Interface mutations in an antibody Fv modelled against the phosphocarrier protein HPr

The starting design was an antibody Fv of 232 residues, set against a largely helical face of the phosphocarrier protein HPr from Planctomycetota. All structures were generated by models, and the effects on binding were predicted from them rather than measured. Residues are numbered sequentially along each chain, not by an antibody convention.

Target sequence: MAENSLTRVVTVNNSQGLHARPAHALVNLTSQYDCDIEIIRDGEAVDGKSILAILTLGAEQGIQLTLRATGRDADDALEALEEQFAKGFGENGDEAQEQESQTSG

Starting design: VH: EVQLVESGGGLVQPGGSLRLSCAASGFTISSDVIHWVRQAPGKGLEWVASIFPGYGMTYYADSVKGRFTISADTSKNTAYLQMNSLRAEDTAVYYCARRYHNRRTNDSVYYWGQGTLVTVSS VL: DIQMTQSPSSLSASVGDRVTITCRASQSNSRYLAWYQQKPGKAPKLLIYSDSNLASGVPSRFSGSRSGTDFTLTISSLQPEDFATYYCQQGDEYNEFILTFGQGTKVEIK

This is the structural model for those sequences.
């Protein structure tokens, strides 16, 4: 049984940070995996399967977080999370919002 | 010292409305989660609604969606449960409750009010 | 949605008996389970949080454990003040702010 932890560094791309909407999306994803998931900011680890814990990180746009996963699904979970952080959990992936920002700039 | 005090219960006819209040002290409700949990006479505990005022998050049991509205007035440190279109099956003692203030126990409830009785009867 | 099924729904026991109450989640999940005691006319009282941790002021005769989807509350030696109704509770699998209670277990004096 591979009980070693795996880690990934991600960046918060959401313009308003990890507020309620991306926090719900994050937990909806992490809860599907059979592994322990922690999110680490400035050395402090919180439960990656808790909406409250994620909201209380205070992670604004541009902040780097370390994801740590341990257990059966750890690698799959980190891969999925890395993809979702890059997309801002679908929030900053809104083509209309990005297009409006570029054209008004 | 954390305290929760419910008020606003009473007798009301079916189809009527009632607003319950949960006055909080010893903590700031804007930074916490408040639950309403009810218990019909002789029955078990049933979750009704939750609010996290600081993030504008509200959640409702299916049995009350569309009829009940949970809200908070952070300037008064008070949560509310507006109950409309009341039915006989809404008869219960209503408790407001606060989660255990610990990042590792987000879904446990430690602080309970005394409860306020709502009776819906013709 | 997680459903919690408690068993038994009621039991009769004598002072000094070992009492075991079981709560089963309808599916595997990562949520912690809490146990509450309620006496007639009173608000529920938290006994166990995070599956097995005693809440403040709770006697050590109470214990909780988890095995898969099965959660157990044990009272090692029943006392007169322990005759009450007991409830288990979890947050929903995807949202810890949505609470689910078991239907309760009434522990009565034999």
């Amino acid at each position: 049984m591979a009980e070693n932890s795996l880690t990934r560094v991600v960046t918060v791309n959401n313009s308003q940070g990890l507020h309620a909407r991306p926090a719900h999306a994050l937990v909806n994803l992490t809860s599907q995996y059979d592994c322990d998931i922690e999110i680490i900011r400035d050395g402090e680890a919180v439960d990656g399967k808790s909406i409250l814990a994620i909201l209380t990180l205070g992670a604004e746009q541009g902040i780097q977080l370390t994801l740590r996963a341990t257990g059966r699904d750890a690698d799959d979970a980190l891969e999925a999370l890395e993809e979702q952080f890059a997309k801002g959990f679908g929030e900053n992936g809104d083509e209309a919002q990005e297009q409006e920002s570029q054209t008004s700039g | 010292e954390v305290q929760l005090v419910e008020s606003g219960g009473g007798l009301v006819q079916p189809g009527g409305s009632l607003r319950l209040s949960c006055a909080a002290s010893g903590f700031t409700i804007s930074s916490d989660v408040i639950h309403w949990v009810r218990q019909a006479p002789g029955k078990g505990l049933e979750w009704v609604a939750s609010i996290f005022p600081g993030y504008g998050m509200t959640y409702y049991a299916d049995s009350v969606k569309g009829r009940f509205t949970i809200s908070a007035d952070t300037s008064k440190n008070t949560a509310y449960l507006q109950m409309n279109s009341l039915r006989a099956e809404d008869t219960a003692v209503y408790y407001c409750a606060r989660r255990y203030h610990n990042r590792r126990t987000n879904d446990s409830v430690y602080y309970w009010g005394q409860g306020t009785l709502v009776t819906v009867s013709s | 949605d997680i459903q919690m099924t408690q068993s038994p729904s009621s039991l009769s026991a004598s002072v000094g008996d070992r009492v075991t109450i079981t709560c089963r989640a309808s599916q595997s999940n990562s949520r912690y389970l809490a146990w509450y005691q309620q006496k007639p006319g009173k608000a529920p009282k938290l006994l166990i949080y995070s599956d097995s941790n005693l809440a403040s002021g709770v006697p050590s005769r109470f214990s909780g454990s988890r095995s898969g989807t099965d959660f157990t509350l044990t009272i090692s030696s029943l006392q007169p003040e322990d005759f009450a109704t007991y409830y288990c509770q979890q947050g929903d699998e995807y949202n810890e702010f949505i609470l689910t209670f078991g239907q309760g277990t009434k522990v009565e004096i034999k």

Heavy-chain CDR-H2 lay over target Ala20, His24, Leu52 and Leu55, while CDR-H3 reached target Glu44, Ser50 and Leu52. Light-chain CDR-L1 met target Lys49, and CDR-L3 ran from target Asn28 and Ser31 across to Ser50, Ile51 and Leu52.

The first candidate was light-chain R31K + F97Y. Arg31 had hydrogen-bonded to the backbone of target Lys49, and Phe97 had rested against target Ile51 and Leu52. With these mutations, predicted binding became far worse. No reliable pose emerged. A hydroxyl may be costly beside those aliphatic side chains, although the mutations were not tested separately.

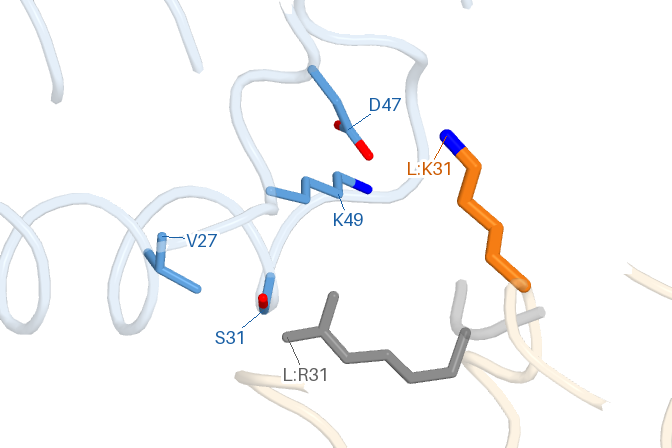
Light-chain R31K near target Ser31 and Lys49, with the old side chain gray, the new one orange and target residues blue. Each close-up shows one of several predicted models, with close polar atoms joined by dashes; some don't hold up in repeat predictions, and the text doesn't count them.

Light-chain Y94F + N95G altered the tyrosine lying against target Asn28 and Ser31 and the asparagine touching target Ile51. Given this pair, the binder was expected to bind far worse. Its placement was uncertain; glycine may have loosened the loop while removing a side-chain contact.

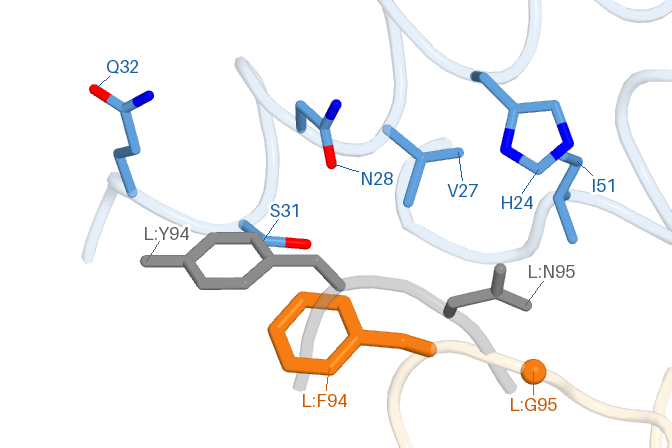
Light-chain Y94F + N95G near target Asn28, Ser31 and Ile51.

The next candidate combined heavy-chain N106E with light-chain E93H + N95Y. Asn106 had hydrogen-bonded to target Ser50 and touched target Leu52, the Glu93 backbone had bonded to target Ser31, and Asn95 had met target Ile51. This binder fell far short of the starting design in the prediction. Without a dependable pose, the effects of altered charge and added bulk could not be distinguished.

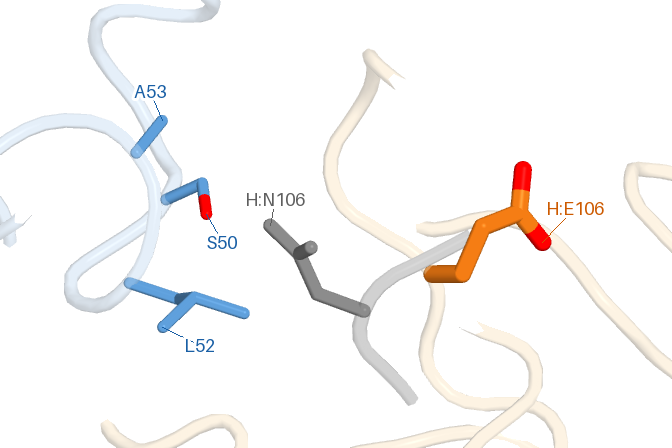
Heavy-chain N106E near target Ser50 and Leu52.

Heavy-chain F52W was tested with light-chain E93G + Y94W. Phe52 had covered target Leu52 and Leu55, while Glu93 and Tyr94 had engaged the target helix around Ser31. Against the starting design, the combination lost on predicted binding. Trp52 kept both leucines and Trp94 spread over target His24, Val27, Asn28 and Ile51, but Gly93 made no lasting contact. Heavy-chain Tyr59 and light-chain Asn95 lost their packing against target His24 and Ile51, suggesting that Trp94 displaced its neighbours.

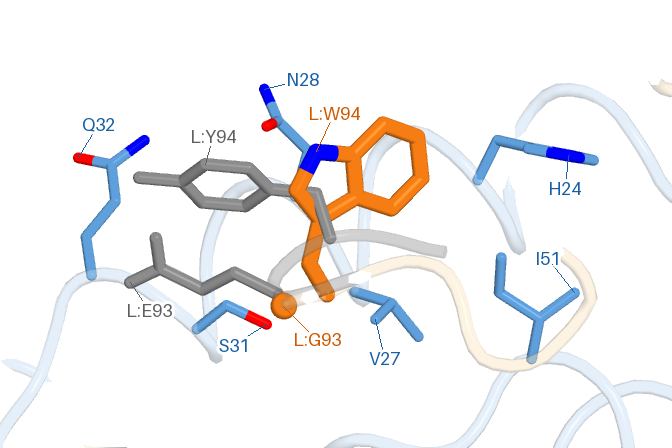
Light-chain Y94W + E93G near target His24, Val27, Asn28 and Ile51.

Heavy-chain Y55L + R103K was joined to light-chain E96P. Tyr55 had touched target Leu55 and bonded to its backbone, Arg103 had formed a salt bridge with target Glu44, and Glu96 had hydrogen-bonded to target Ser50 and the backbone of Ile51 and Leu52. Predicted affinity decreased sharply. No trustworthy complex was obtained, plausibly because leucine and proline side chains cannot make those hydrogen bonds.

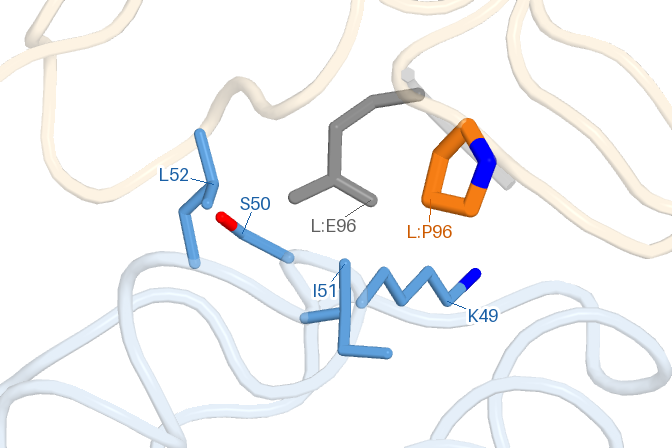
Light-chain E96P near target Ser50, Ile51 and Leu52.

Heavy-chain Y55S + N106Q with light-chain F97N replaced residues contacting target Leu55, Ser50, and Ile51 and Leu52, respectively. Here, modelled binding became much weaker. The pose was unresolved, and exchanging aromatic rings for small polar groups probably left the hydrophobic target surface poorly covered.

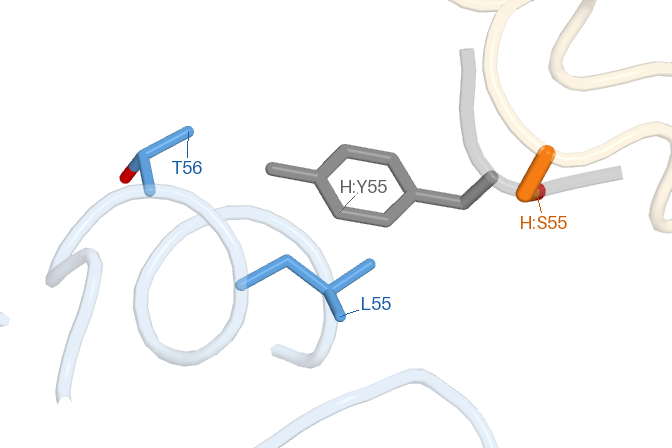
Heavy-chain Y55S near target Leu55 and Thr56.

Light-chain N95V + F97Q changed the asparagine beside target Ile51 and the phenylalanine against target Ile51 and Leu52. A binder given these mutations was predicted to bind much less well, and it could not be placed reliably. Every candidate with a polar group at light-chain position 97 had now fared badly, hinting at a nonpolar preference, though each had carried other mutations.

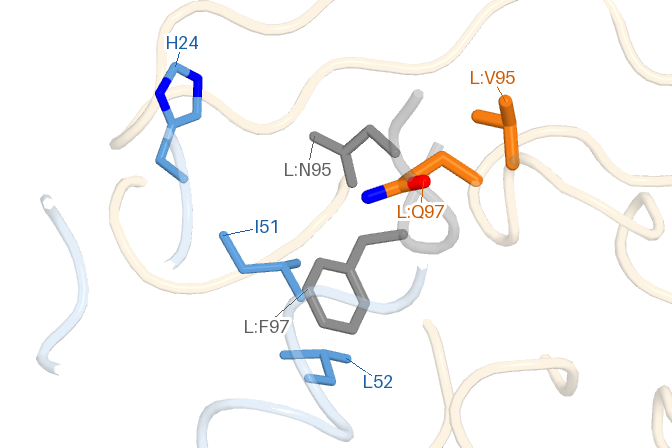
Light-chain F97Q + N95V near target His24, Ile51 and Leu52.

Light-chain R31K + E96D + F97L altered the arginine bonded to the target Lys49 backbone, the glutamate bonded along target Ser50 to Leu52, and the adjacent phenylalanine. This binder outperformed the starting design in the prediction, and all three mutations were carried forward. Lys31 kept the backbone bond and added one to target Ser31, Asp96 held target Ser50 and the Ile51 backbone, and Leu97 only grazed target Ile51 and Leu52. Heavy-chain His101 gained contact with target Leu52, Ala53 and Thr56, while light-chain Ser30 lost its bond to target Lys49. Smaller side chains may have let CDR-H3 settle closer. The presence of R31K here also made F97Y the likelier liability in the first candidate.

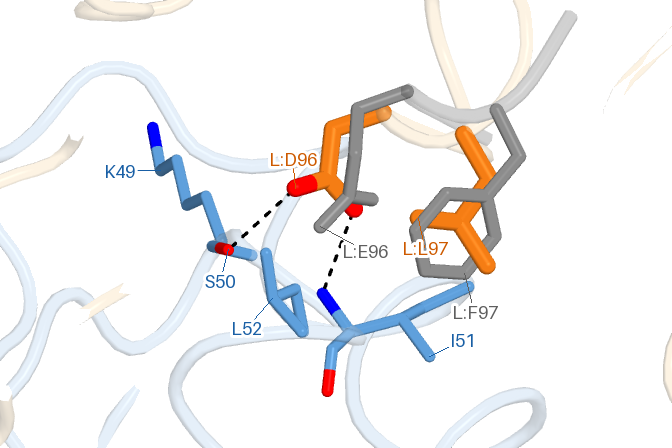
Light-chain E96D + F97L near target Ser50, Ile51 and Leu52.

Heavy-chain F52G + Y55F + R99H changed residues lying against target Leu52 and Leu55. Against the best design so far, the set lost on computed binding. His99 still touched target Leu52, but Gly52 and Phe55 made no consistent contact. Light-chain Leu97 engaged target Ile51 and Leu52 more firmly, which apparently did not offset the lost aromatic cover.

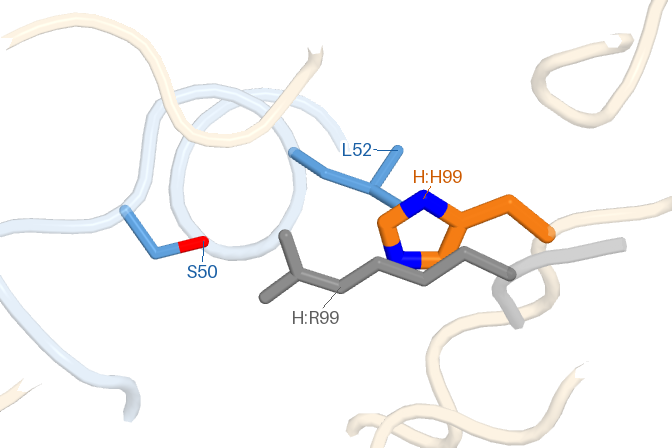
Heavy-chain R99H near target Ser50 and Leu52.

Heavy-chain R104L with light-chain Y94K replaced an arginine that brushed target Glu44 and the tyrosine against target Asn28 and Ser31. Predicted affinity decreased relative to the best design so far. Leu104 met target Val46 and Lys94 hydrogen-bonded to target Asn28, but the pose shifted. Heavy-chain His101 came away from target Leu52 and Ala53, which may have outweighed the new contacts.

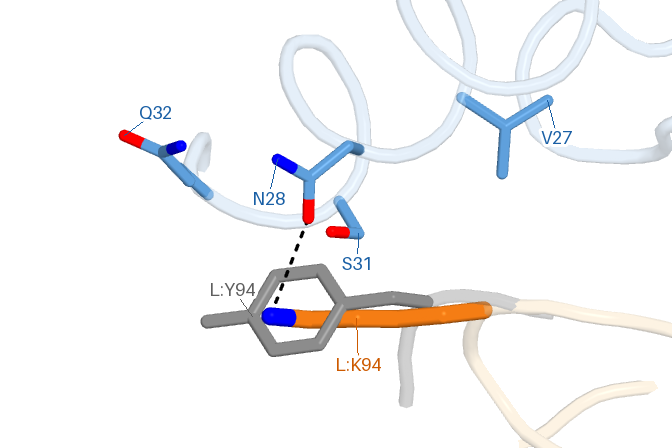
Light-chain Y94K near target Asn28 and Ser31.

Heavy-chain Y55G + R99Y replaced the tyrosine on target Leu55 and the arginine on target Leu52. For this pair, predicted binding became far worse. No convincing pose was found; glycine would leave target Leu55 less covered, and a rigid ring might fit poorly in the arginine's place.

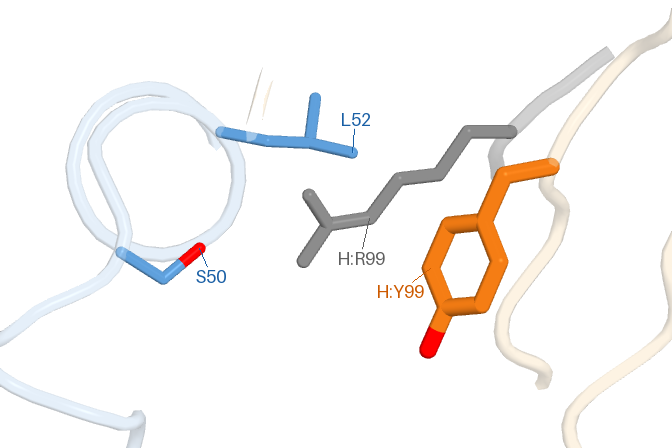
Heavy-chain R99Y near target Ser50 and Leu52.

Heavy-chain H101F was paired with light-chain G91P. His101 had touched target Leu52, Ala53 and Thr56, whereas Gly91 had no regular contact. Given both, the binder was expected to bind better, and it became the best design so far. Phe101 lay against target Leu52 and Ala53, and Pro91 stayed clear of the target. Light-chain Asp96 gained a bond to the target Leu52 backbone and Leu97 settled against target Ile51, although heavy-chain Arg103 lost some packing. A nonpolar ring probably suited this patch and proline may have stiffened CDR-L3, but neither effect was isolated.

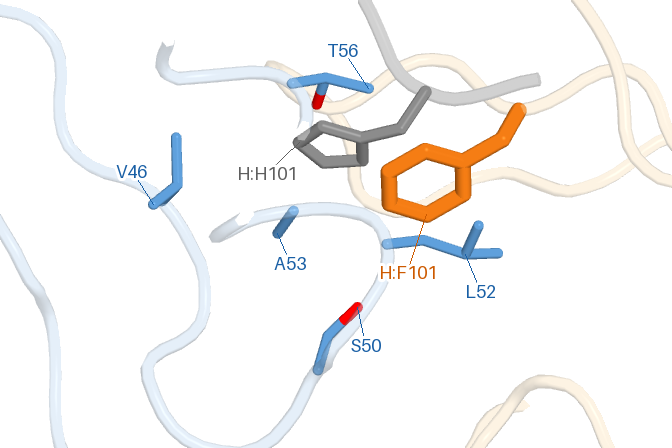
Heavy-chain H101F near target Leu52, Ala53 and Thr56.

Heavy-chain Y55L + R99P again changed the tyrosine bonded to the target Leu55 backbone and the arginine against target Leu52. The binder bearing them was predicted to underperform the best design so far by a wide margin. Its pose was unreliable. Leucine lacks the hydroxyl, and proline may have distorted the base of CDR-H3.

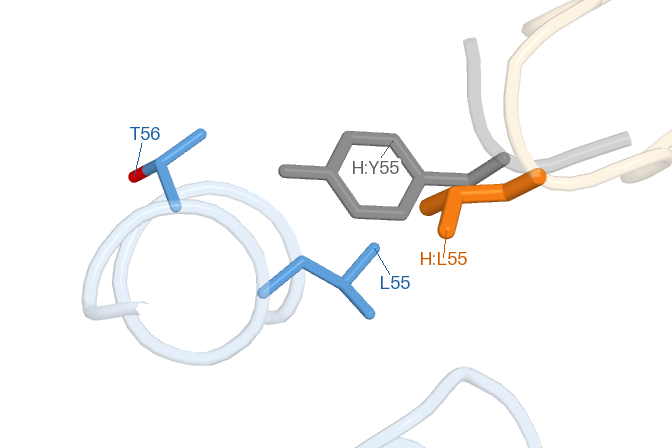
Heavy-chain Y55L near target Leu55 and Thr56.

Light-chain S30N + Y94L + D96W replaced a serine grazing target Lys49, the tyrosine on target Ser31 and the aspartate bonded along target Ser50 to Leu52. Against the best design so far, this set lost heavily on predicted binding. No dependable placement emerged, plausibly because tryptophan was too bulky and could not accept the carboxylate's hydrogen bonds.

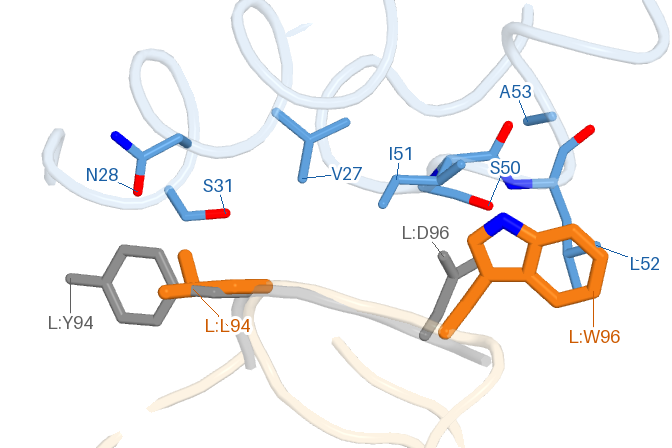
Light-chain D96W + Y94L near target Ser31, Ser50, Ile51 and Leu52.

Heavy-chain R104L was combined with light-chain D92N + Y94K. Arg104 now formed a salt bridge with target Glu44, Asp92 had no persistent contact, and Tyr94 touched target Ser31. Predicted affinity was roughly maintained, and the mutations were not kept. Leu104 rested against target Glu44, Asn92 stayed clear, Lys94 skimmed the target near Ser31, and light-chain Glu93 lost its backbone bond there. The contacts did not explain the tie, but R104L + Y94K had done worse earlier, so the changed background or D92N may have mattered.

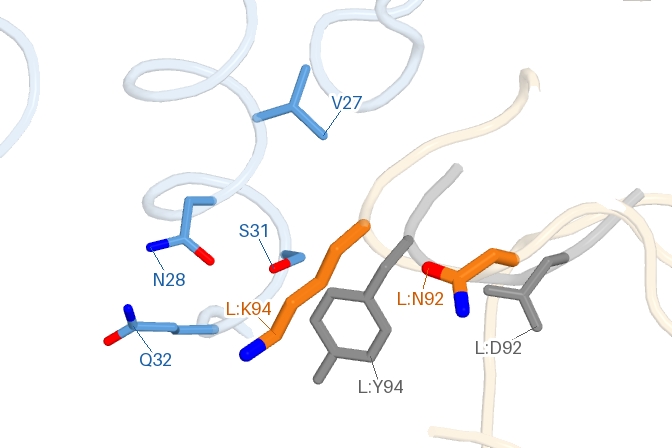
Light-chain Y94K + D92N near target Val27, Asn28 and Ser31.

Heavy-chain Y55V with light-chain S30L + D96E changed the residues at target Leu55, Lys49, and Ser50 to Leu52, respectively. With this set, modelled binding became worse. Glu96 reproduced the aspartate's contacts, but Val55 only brushed target Leu55 and Leu30 made no stable contact. Heavy-chain Tyr59 and light-chain Glu93 and Asn95 also lost contacts, so the cost probably lay outside the carboxylate's bonds.

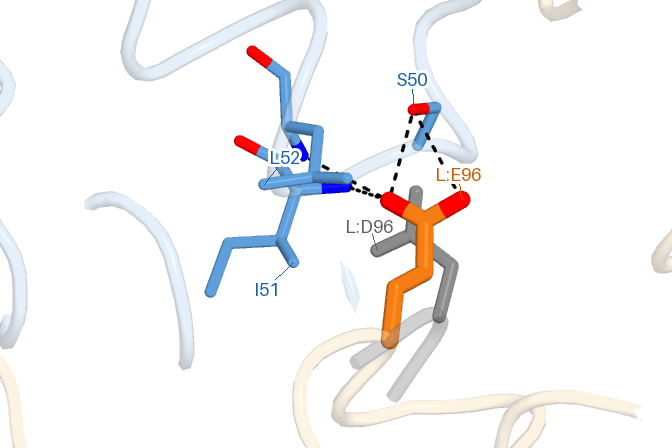
Light-chain D96E near target Ser50, Ile51 and Leu52.

Heavy-chain Y55F + F101Y with light-chain Y94A altered the rings against target Leu55, Leu52 and Ala53, and Ser31, respectively. Given these mutations, the binder was predicted to bind less well. Phe55 still touched target Leu55 but lost the backbone bond, and Tyr101 kept the earlier contacts. Ala94 offered little surface, and light-chain Glu93 lost its bond to target Ser31. The missing hydrogen bonds were a plausible cause.

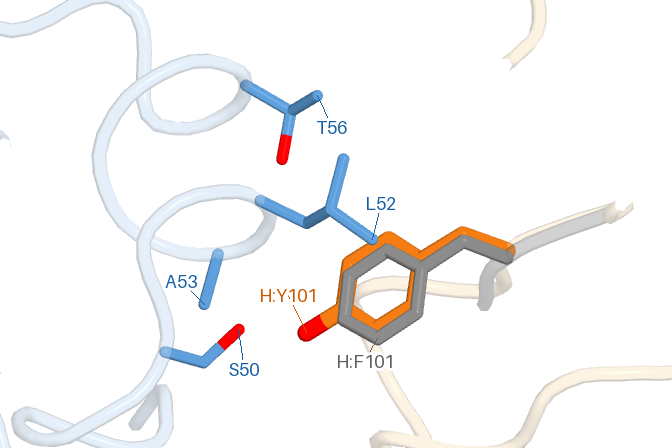
Heavy-chain F101Y near target Leu52 and Ala53.

Light-chain D96I + L97F replaced the aspartate bonded along target Ser50 to Leu52 and the leucine against target Ile51 and Leu52. This binder fell far below the best design so far in predicted binding. Ile96 touched target Ile51 and Leu52 without hydrogen bonds, Phe97 lay against target Leu52 and Leu55, and heavy-chain Tyr59 lost target His24. Because the starting design had accommodated Phe97, loss of the carboxylate was the likelier cause.

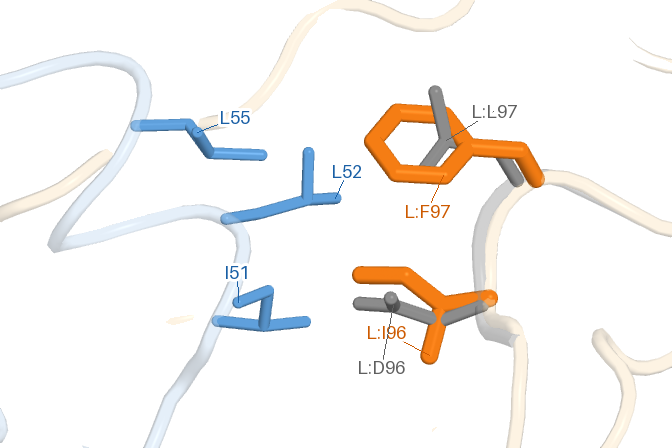
Light-chain D96I + L97F near target Ile51, Leu52 and Leu55.

The best design overall carried heavy-chain H101F and light-chain R31K + G91P + E96D + F97L. It was predicted to bind far better than the starting design, and its interface was modelled with confidence.

Final design: VH: EVQLVESGGGLVQPGGSLRLSCAASGFTISSDVIHWVRQAPGKGLEWVASIFPGYGMTYYADSVKGRFTISADTSKNTAYLQMNSLRAEDTAVYYCARRYFNRRTNDSVYYWGQGTLVTVSS VL: DIQMTQSPSSLSASVGDRVTITCRASQSNSKYLAWYQQKPGKAPKLLIYSDSNLASGVPSRFSGSRSGTDFTLTISSLQPEDFATYYCQQPDEYNDLILTFGQGTKVEIK

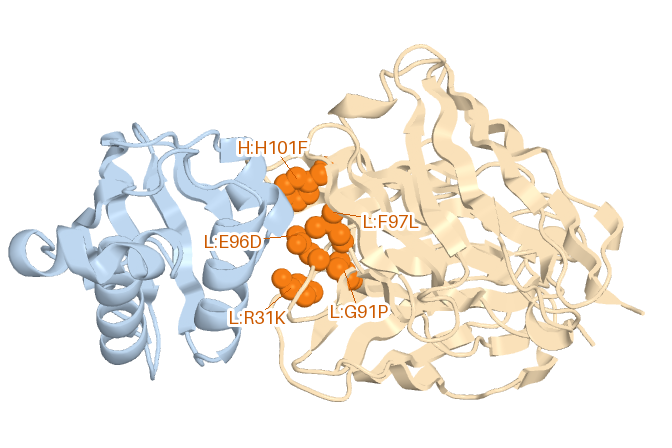
The final complex, with the target pale blue, the binder pale orange and side chains differing from the start shown as orange spheres.

The predictions favored nonpolar cover for target Ile51, Leu52, Ala53 and Leu55, supplied by heavy-chain Phe52, Tyr55 and Phe101 and light-chain Leu97, with heavy-chain Val33, Met57 and Arg99 alongside. They also favored a carboxylate at light-chain position 96, bonding to target Ser50 and the backbone of Ile51 and Leu52; aspartate and glutamate both made these bonds. Around this core, heavy-chain Tyr55 and Tyr59 hydrogen-bonded to the target Leu55 backbone and His24, light-chain Lys31 held the target Lys49 backbone, and light-chain Glu93 to Asn95 met target Ser31 and Ile51. Heavy-chain Arg103 and Arg104 paired with target Glu44, although the latter appeared replaceable.

The predictions disfavored losing the acid at light-chain position 96, placing polar groups at light-chain position 97, and replacing heavy-chain Tyr55 or Arg99 or light-chain Asn95. Because every candidate carried several mutations, these preferences remain inferences from combinations.